The target is a DUF5678 domain-containing protein from Acidobacteriota.

Target sequence: MASADVDRIIEEARRLPPDDKRRLREALDREEQAKVQPSDRAVDLSRELRWIEEHRSEYAGQWVAVRGDRLLSNGPNGKEVYEAARAAGDESPFVTRIEPTDDLPFGGW

Starting minibinder sequence: GELRLTPDEALRRFPFPEPAGKDLFIEYEPDPDDGRGIVINAFLEDDDGNWEEVELDGPYEIDLD

Every structure and binding outcome here is a computed prediction, and none has been measured.

## F14Y

The binder's Phe14 sits in a loop against target Val36. What does F14Y do for binding?

Essentially nothing, by prediction, so the starting design remains our baseline. The tyrosine keeps that contact, reaches target Lys35 and hydrogen-bonds to the backbone of target Ala34, but these additions bring no clear benefit.

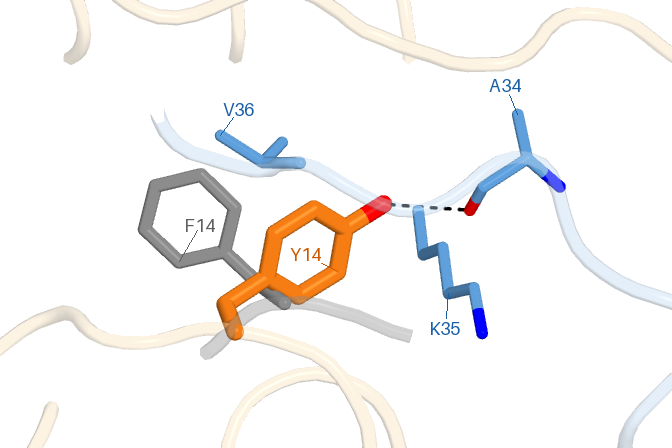
F14Y beside target Ala34, Lys35 and Val36, with the old side chain gray, the new one orange and target residues blue. Only one of the repeated predictions is pictured each time, with dashes for its possible hydrogen bonds; a bond that most other predictions lack is treated as absent in the text.

## L11A+R13N+E27N+I38L

In the binder's helix, Leu11 makes no lasting target contact and Arg13 only grazes the surface. On the strands, Glu27 rests on target Tyr82 and Pro93, and Ile38 on target Arg41, Ala42 and Val43. If we make L11A+R13N+E27N+I38L, do we lose affinity?

Yes, predicted affinity falls sharply. No reliable complex emerges, so the contacts cannot tell us which substitution is responsible.

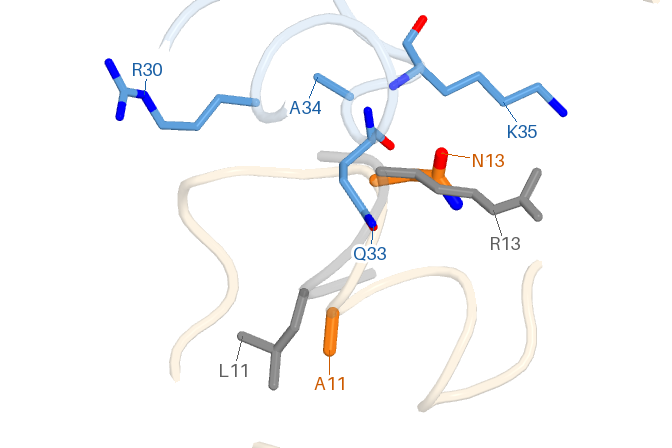
R13N and L11A with target Arg30, Gln33, Ala34 and Lys35.

## F14L+I38M+E45M+E53D

Binder Phe14 touches target Val36, and Ile38 covers target Arg41 through Val43. Binder Glu45 forms a salt bridge with target Lys79, while Glu53 meets target Trp63 and hydrogen-bonds to Thr96 and the Arg97 backbone. Is F14L+I38M+E45M+E53D predicted to improve on the baseline?

No, it is a large step backward, with no dependable binding geometry. Removing one acid and shortening another may cost polar contacts.

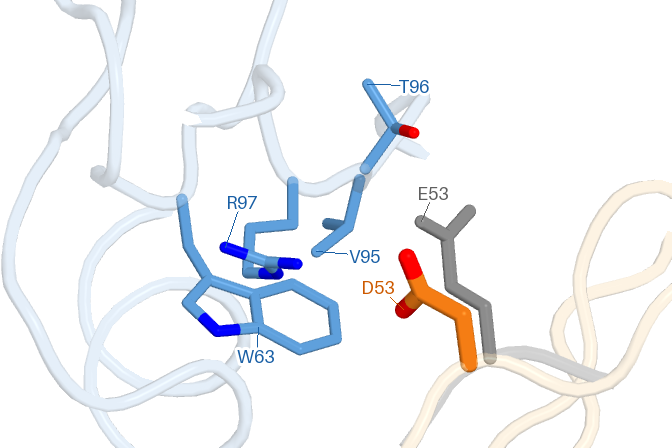
E53D laid onto the baseline pose, with target Trp63, Val95, Thr96 and Arg97.

## R12Y

Arg12, in the binder's helix, merely brushes target Ala34. How does R12Y affect binding?

It severely impairs predicted binding, leaving the binder's placement uncertain. So faint an original contact does not explain so large a loss.

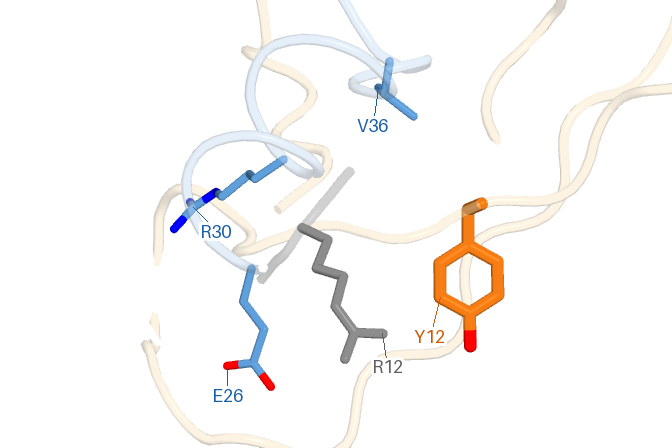
R12Y laid onto the baseline pose, with target Glu26, Arg30 and Val36.

## G1P+R13D

The backbone of binder Gly1 hydrogen-bonds to target Glu91 and Ser92, while binder Arg13 skims a stretch that includes target Arg30 and Lys35. Does G1P+R13D cost us affinity?

No, we gain predicted affinity, and this becomes the baseline. Pro1 nestles against target Glu91 and Ser92. Asp13 lies against target Lys35 and makes a backbone hydrogen bond with Val36. Removing a positive charge near basic target residues plausibly helps, though the proline may contribute too.

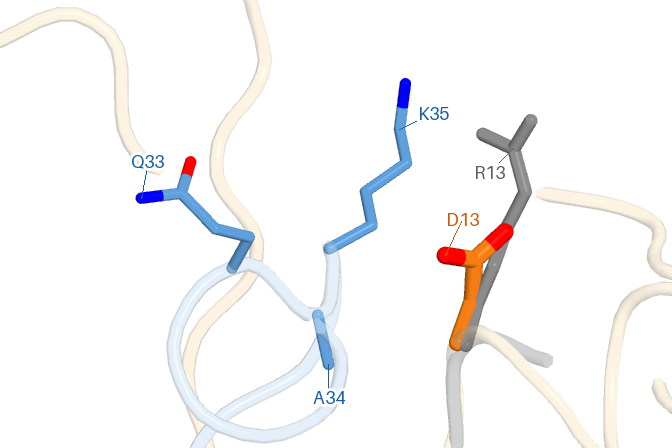
R13D with target Gln33, Ala34 and Lys35.

## D23T+E27N+E29M+I38R

Binder Asp23, in a loop, has no regular target partner. On the strands, Glu27 contacts target Tyr82 and Pro93, Glu29 now just grazes target Val43 and Ser92, and Ile38 covers target Arg41 through Val43. Should we expect D23T+E27N+E29M+I38R to beat the baseline?

Yes, it is a predicted improvement, and all four substitutions carry forward. Asn27 and Arg38 hydrogen-bond to the target backbone at Pro93 and Ala42, respectively. Met29 settles on target Val43 and Ser92, while Thr23 stays uninvolved. Together, the new contacts may outweigh the repulsion between binder Arg38 and target Arg41.

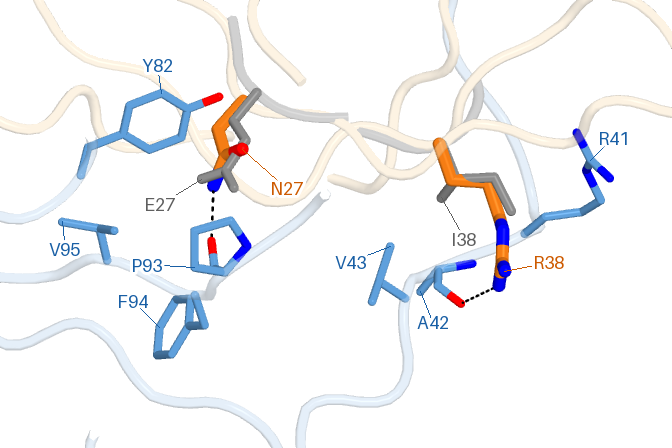
I38R and E27N with target Arg41, Ala42, Val43, Tyr82 and Pro93.

## F25M+V39L+N41R+W51T

On the binder's strands, Phe25 touches target Tyr82, Val39 brushes target Val43, and Asn41 meets target Phe94 and hydrogen-bonds to the Val95 backbone. Binder Trp51 spans target Trp63, Gly78, Lys79 and Tyr82. What happens to binding with F25M+V39L+N41R+W51T?

It is predicted to suffer badly, and no convincing complex forms. Threonine cannot cover the surface that tryptophan's rings do, a plausible cause that this variant does not isolate.

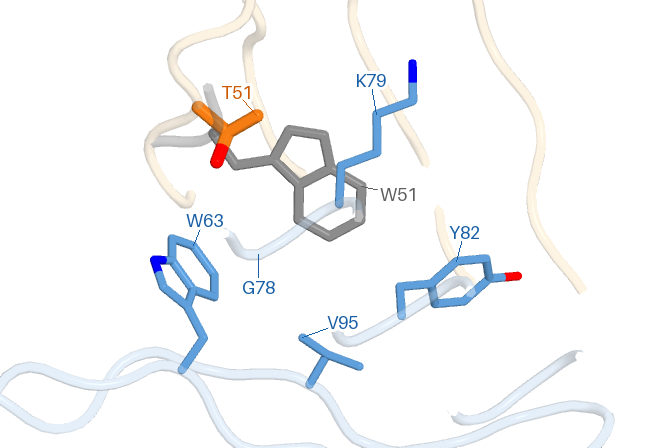
W51T laid onto the baseline pose, with target Trp63, Gly78, Lys79 and Tyr82.

## D13I+F43R

Binder Asp13 leans on target Lys35, and Phe43, in the third strand, on target Trp63 and Val95. If we make D13I+F43R, do we lose affinity?

Yes, computed affinity drops steeply. Ile13 finds target Gln33 and Val36, but Arg43 holds no stable contact, and binder Glu2 loses its polar links to target Tyr82 and Arg86. Arginine probably suits the hydrophobic patch poorly, although D13I may share the blame.

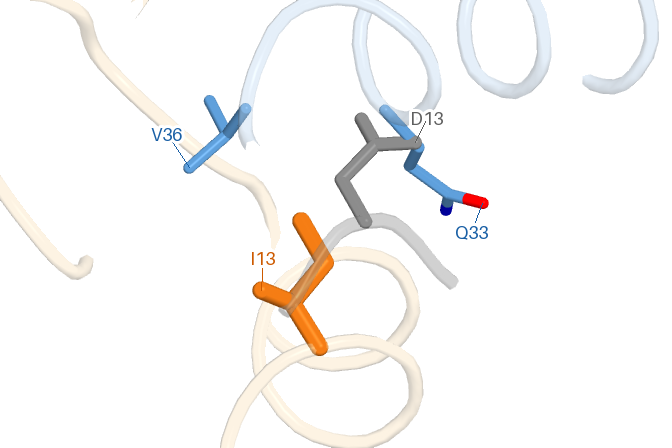
D13I with target Gln33 and Val36, the old binder laid onto the new pose.

## M29Q+E61Q

Binder Met29 rests on target Val43 and Ser92. Glu61, in the last strand, hydrogen-bonds to target Gln37 and Ser39 and forms a salt bridge with target Arg41. Is M29Q+E61Q predicted to be an improvement?

No, it is roughly equal, and the baseline stays. Gln29 still touches target Val43, and Gln61 keeps the backbone pairing with target Gln37. The lost salt bridge therefore looks dispensable.

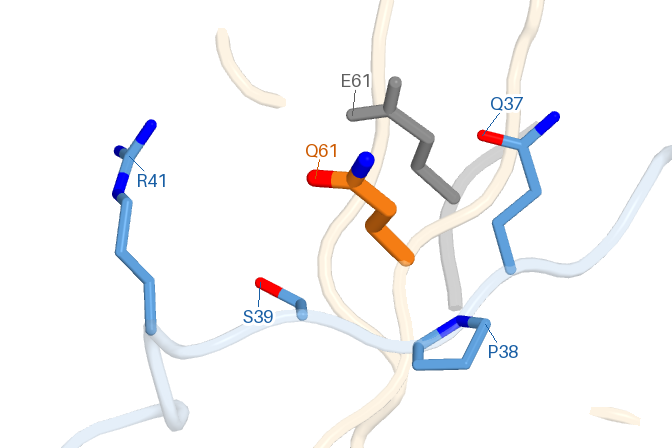
E61Q with target Gln37, Pro38, Ser39 and Arg41.

## L11A+D13H

Back in the binder's helix, Leu11 has no consistent target partner, while Asp13 contacts target Lys35. What does L11A+D13H do for binding?

It has little predicted effect and is not kept. Ala11 stays off the interface, while His13 lies against target Ala34 and Val36 and hydrogen-bonds to the latter's backbone. Position 13 apparently does not require a negative charge.

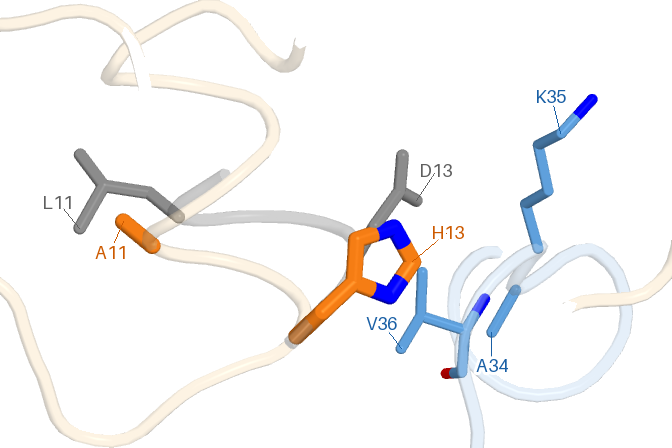
D13H and L11A with target Ala34, Lys35 and Val36, the old binder laid onto the new pose.

## E2F+P30L+E45R+E61I

Binder Glu2, Glu45 and Glu61 form salt bridges with target Arg86, Lys79 and Arg41, respectively, and binder Pro30 touches target Glu91. Do we give up affinity with E2F+P30L+E45R+E61I?

Yes, a great deal by prediction, and the binder cannot be placed reliably. Removing these acids together while putting arginine near target Lys79 probably spoils the charge match.

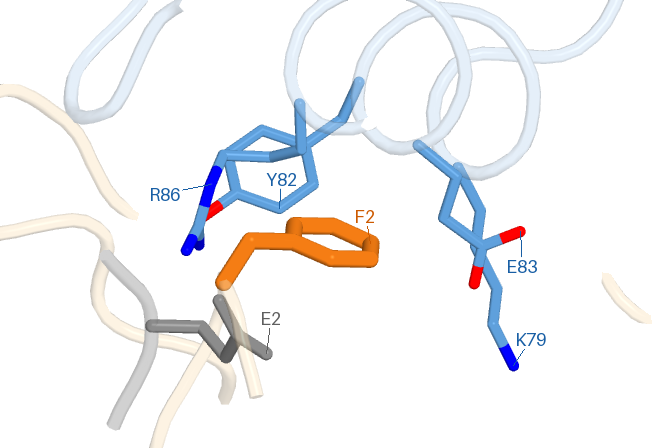
E2F laid onto the baseline pose, with target Lys79, Tyr82, Glu83 and Arg86.

## E2Y+P30H+I40W+E61W

Binder Ile40, in the third strand, fits among target Val43, Leu45, Ser92 and Phe94. Binder Glu2 engages target Tyr82 and Arg86, Pro30 meets target Glu91, and Glu61 holds target Gln37, Ser39 and Arg41. Is E2Y+P30H+I40W+E61W expected to outdo the baseline?

No, it is a predicted step backward. Tyr2 and Trp61 keep their backbone hydrogen bonds but cannot form salt bridges, and His30 hardly reaches the target. Trp40 trades target Val43 and Ser92 for Glu48, and binder Met29 also loses target Val43. The tryptophan may be too bulky here.

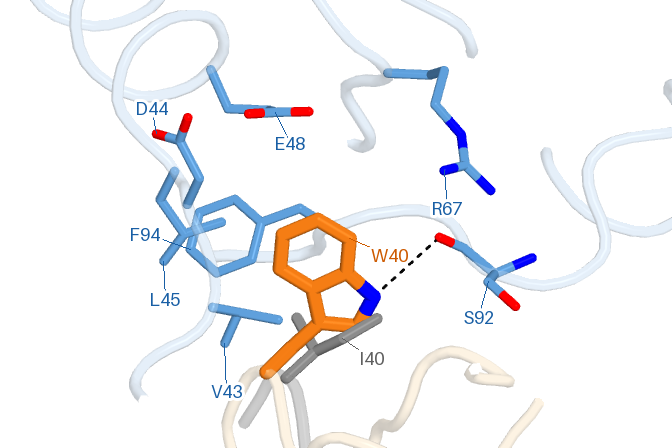
I40W with target Val43, Leu45, Glu48, Ser92 and Phe94.

## I62V

Ile62, in the binder's last strand, lies against target Lys35. How does binding respond to I62V?

The prediction hardly moves, so the baseline stands. Valine only skims target Lys35 and Val36, suggesting that isoleucine's extra packing matters little. Both are branched residues well suited to strands.

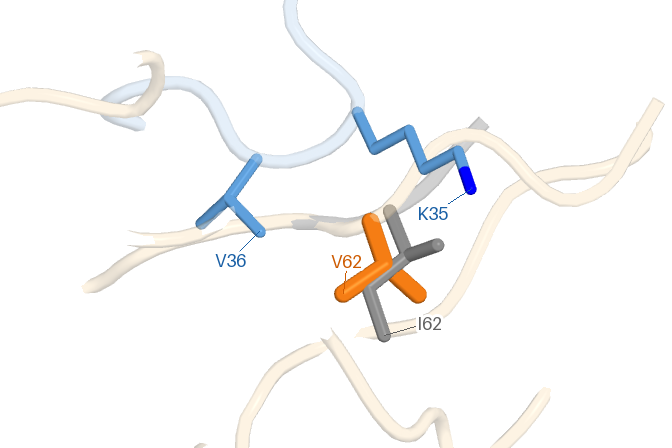
I62V with target Lys35 and Val36.

## M29E

Binder Met29 sits on target Val43 and Ser92. If we restore the original residue with M29E, do we lose affinity?

No, predicted affinity is about the same, and the baseline keeps Met29. Glutamate touches the same partners, though binder Arg38 loses its hydrogen bond to target Ala42. The earlier joint gain probably owed more to D23T, E27N or I38R than to methionine.

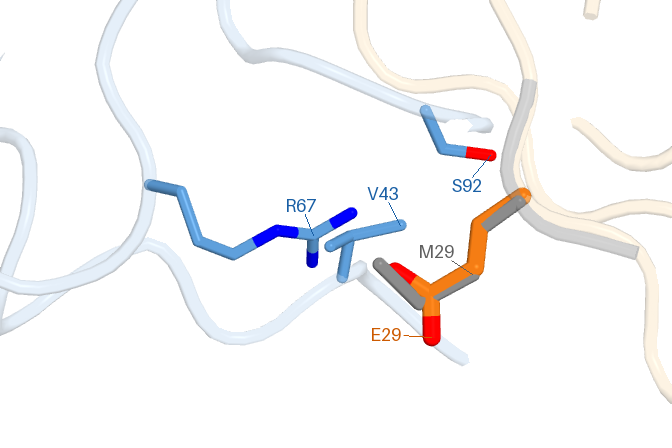
M29E with target Val43, Arg67 and Ser92.

## R4D+I26Q+R36P+D63S

Binder Arg4 lies near the like-charged target Lys79, Ile26 grazes target Val36, and Arg36 brushes target Arg41. Binder Asp63 pairs backbones with target Lys35. Is R4D+I26Q+R36P+D63S predicted to improve matters?

No, it is a major step backward, with no trustworthy docking. R4D should ease repulsion, but a proline in one strand and a polar replacement for Ile26 in another could destabilize the fold.

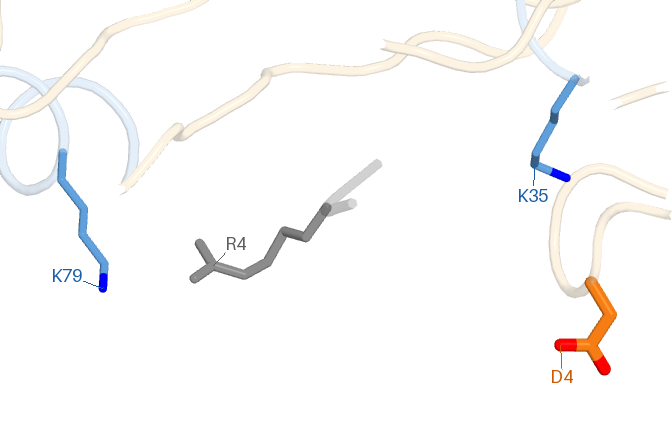
R4D laid onto the baseline pose, with target Lys35 and Lys79.

## I62P

Binder Ile62 touches target Lys35, and both its neighbors hydrogen-bond to the target backbone. What does I62P do to binding?

It greatly impairs modelled binding. Pro62 makes no lasting contact, and the distant binder residues Glu2 and Arg38 lose hydrogen bonds too. Since valine is tolerated, the likely problem is the backbone: proline lacks an amide hydrogen and can distort a strand.

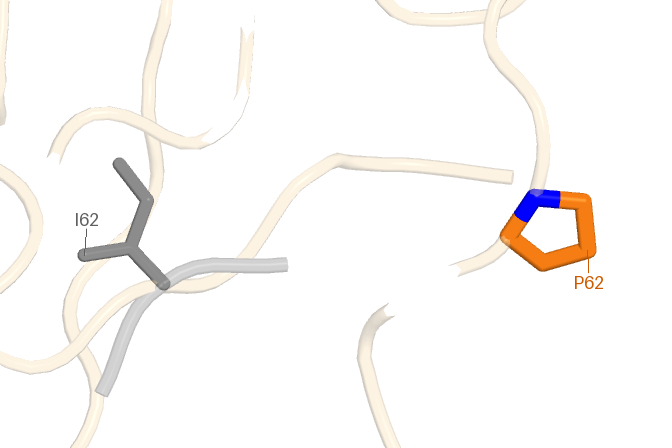
I62P, with the old binder laid onto the new pose.

## E2M

Glu2, in the binder's first strand, lies against target Tyr82, hydrogen-bonds to it and forms a salt bridge with target Arg86. Does E2M cost us affinity?

No, predicted affinity rises, and this becomes the baseline. Met2 gives up the side chain's polar bonds but keeps the packing and backbone hydrogen bond with target Tyr82. Elsewhere, binder Pro15 gains target Glu31 and Ala34, Arg4 no longer crowds target Lys79, and binder Phe25 and Pro30 lose contacts. A flexible, nonpolar side chain may suit the tyrosine ring better than an acid does.

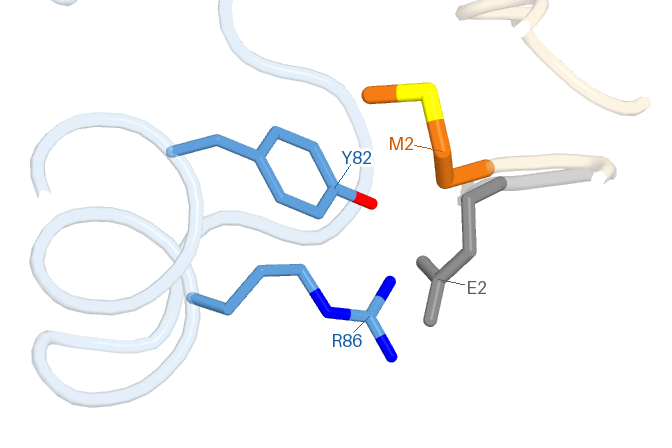
E2M with target Tyr82 and Arg86.

## M29P+E45Q

Met29, in the binder's second strand, contacts target Val43 and Ser92, while binder Glu45 pairs with target Lys79. Is M29P+E45Q expected to beat the baseline?

No, it is predicted to be far worse. Pro29 loses hold of the target, and Gln45 scarcely reaches target Lys79. Position 29 has accepted glutamine and glutamate, so strand distortion by proline, the missing salt bridge or both could be responsible.

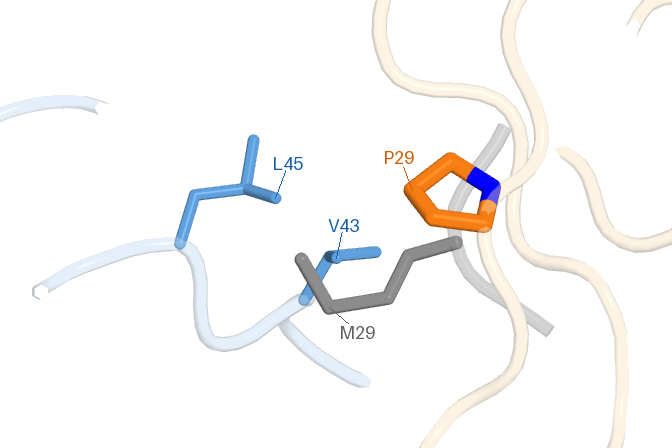
M29P with target Val43 and Leu45, the old binder laid onto the new pose.

## What this target wants

The best design carries G1P+E2M+R13D+D23T+E27N+E29M+I38R. It is predicted to bind far better than the starting design, with a confidently modelled interface.

Final sequence: PMLRLTPDEALRDFPFPEPAGKTLFINYMPDPDDGRGRVINAFLEDDDGNWEEVELDGPYEIDLD

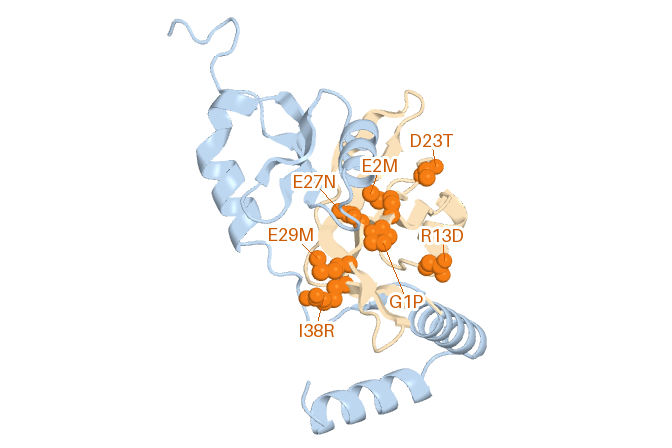
The final complex, with the target pale blue, the binder pale orange and side chains that differ from the start as orange spheres.

The predictions favor a hydrophobic center, with binder Ile40 against target Val43, Leu45 and Phe94, and the binder's aromatic Phe43 and Trp51 around target Trp63. Every variant changing these fares worse, as does every variant removing binder Glu45 from beside target Lys79, though always alongside other substitutions.

They also favor bonds to the target's backbone. Binder Pro59, Glu61 and Asp63 pair with target Ser39, Gln37 and Lys35, while the side chains of binder Asn27, Arg38 and Asn41 reach the backbone elsewhere. Binder Asp31 and Asp34 supply negative charge beside target Arg41.

At binder position 2, methionine against target Tyr82 is the only gain traced to a single substitution. Position 13 does well with aspartate or histidine, and there is some latitude at 14, 29, 61 and 62. The predictions argue against tyrosine at 12 and proline at 62 and, less directly, against proline at 29 or 36, extra bulk at 40, charge at 43 and a small residue at 51.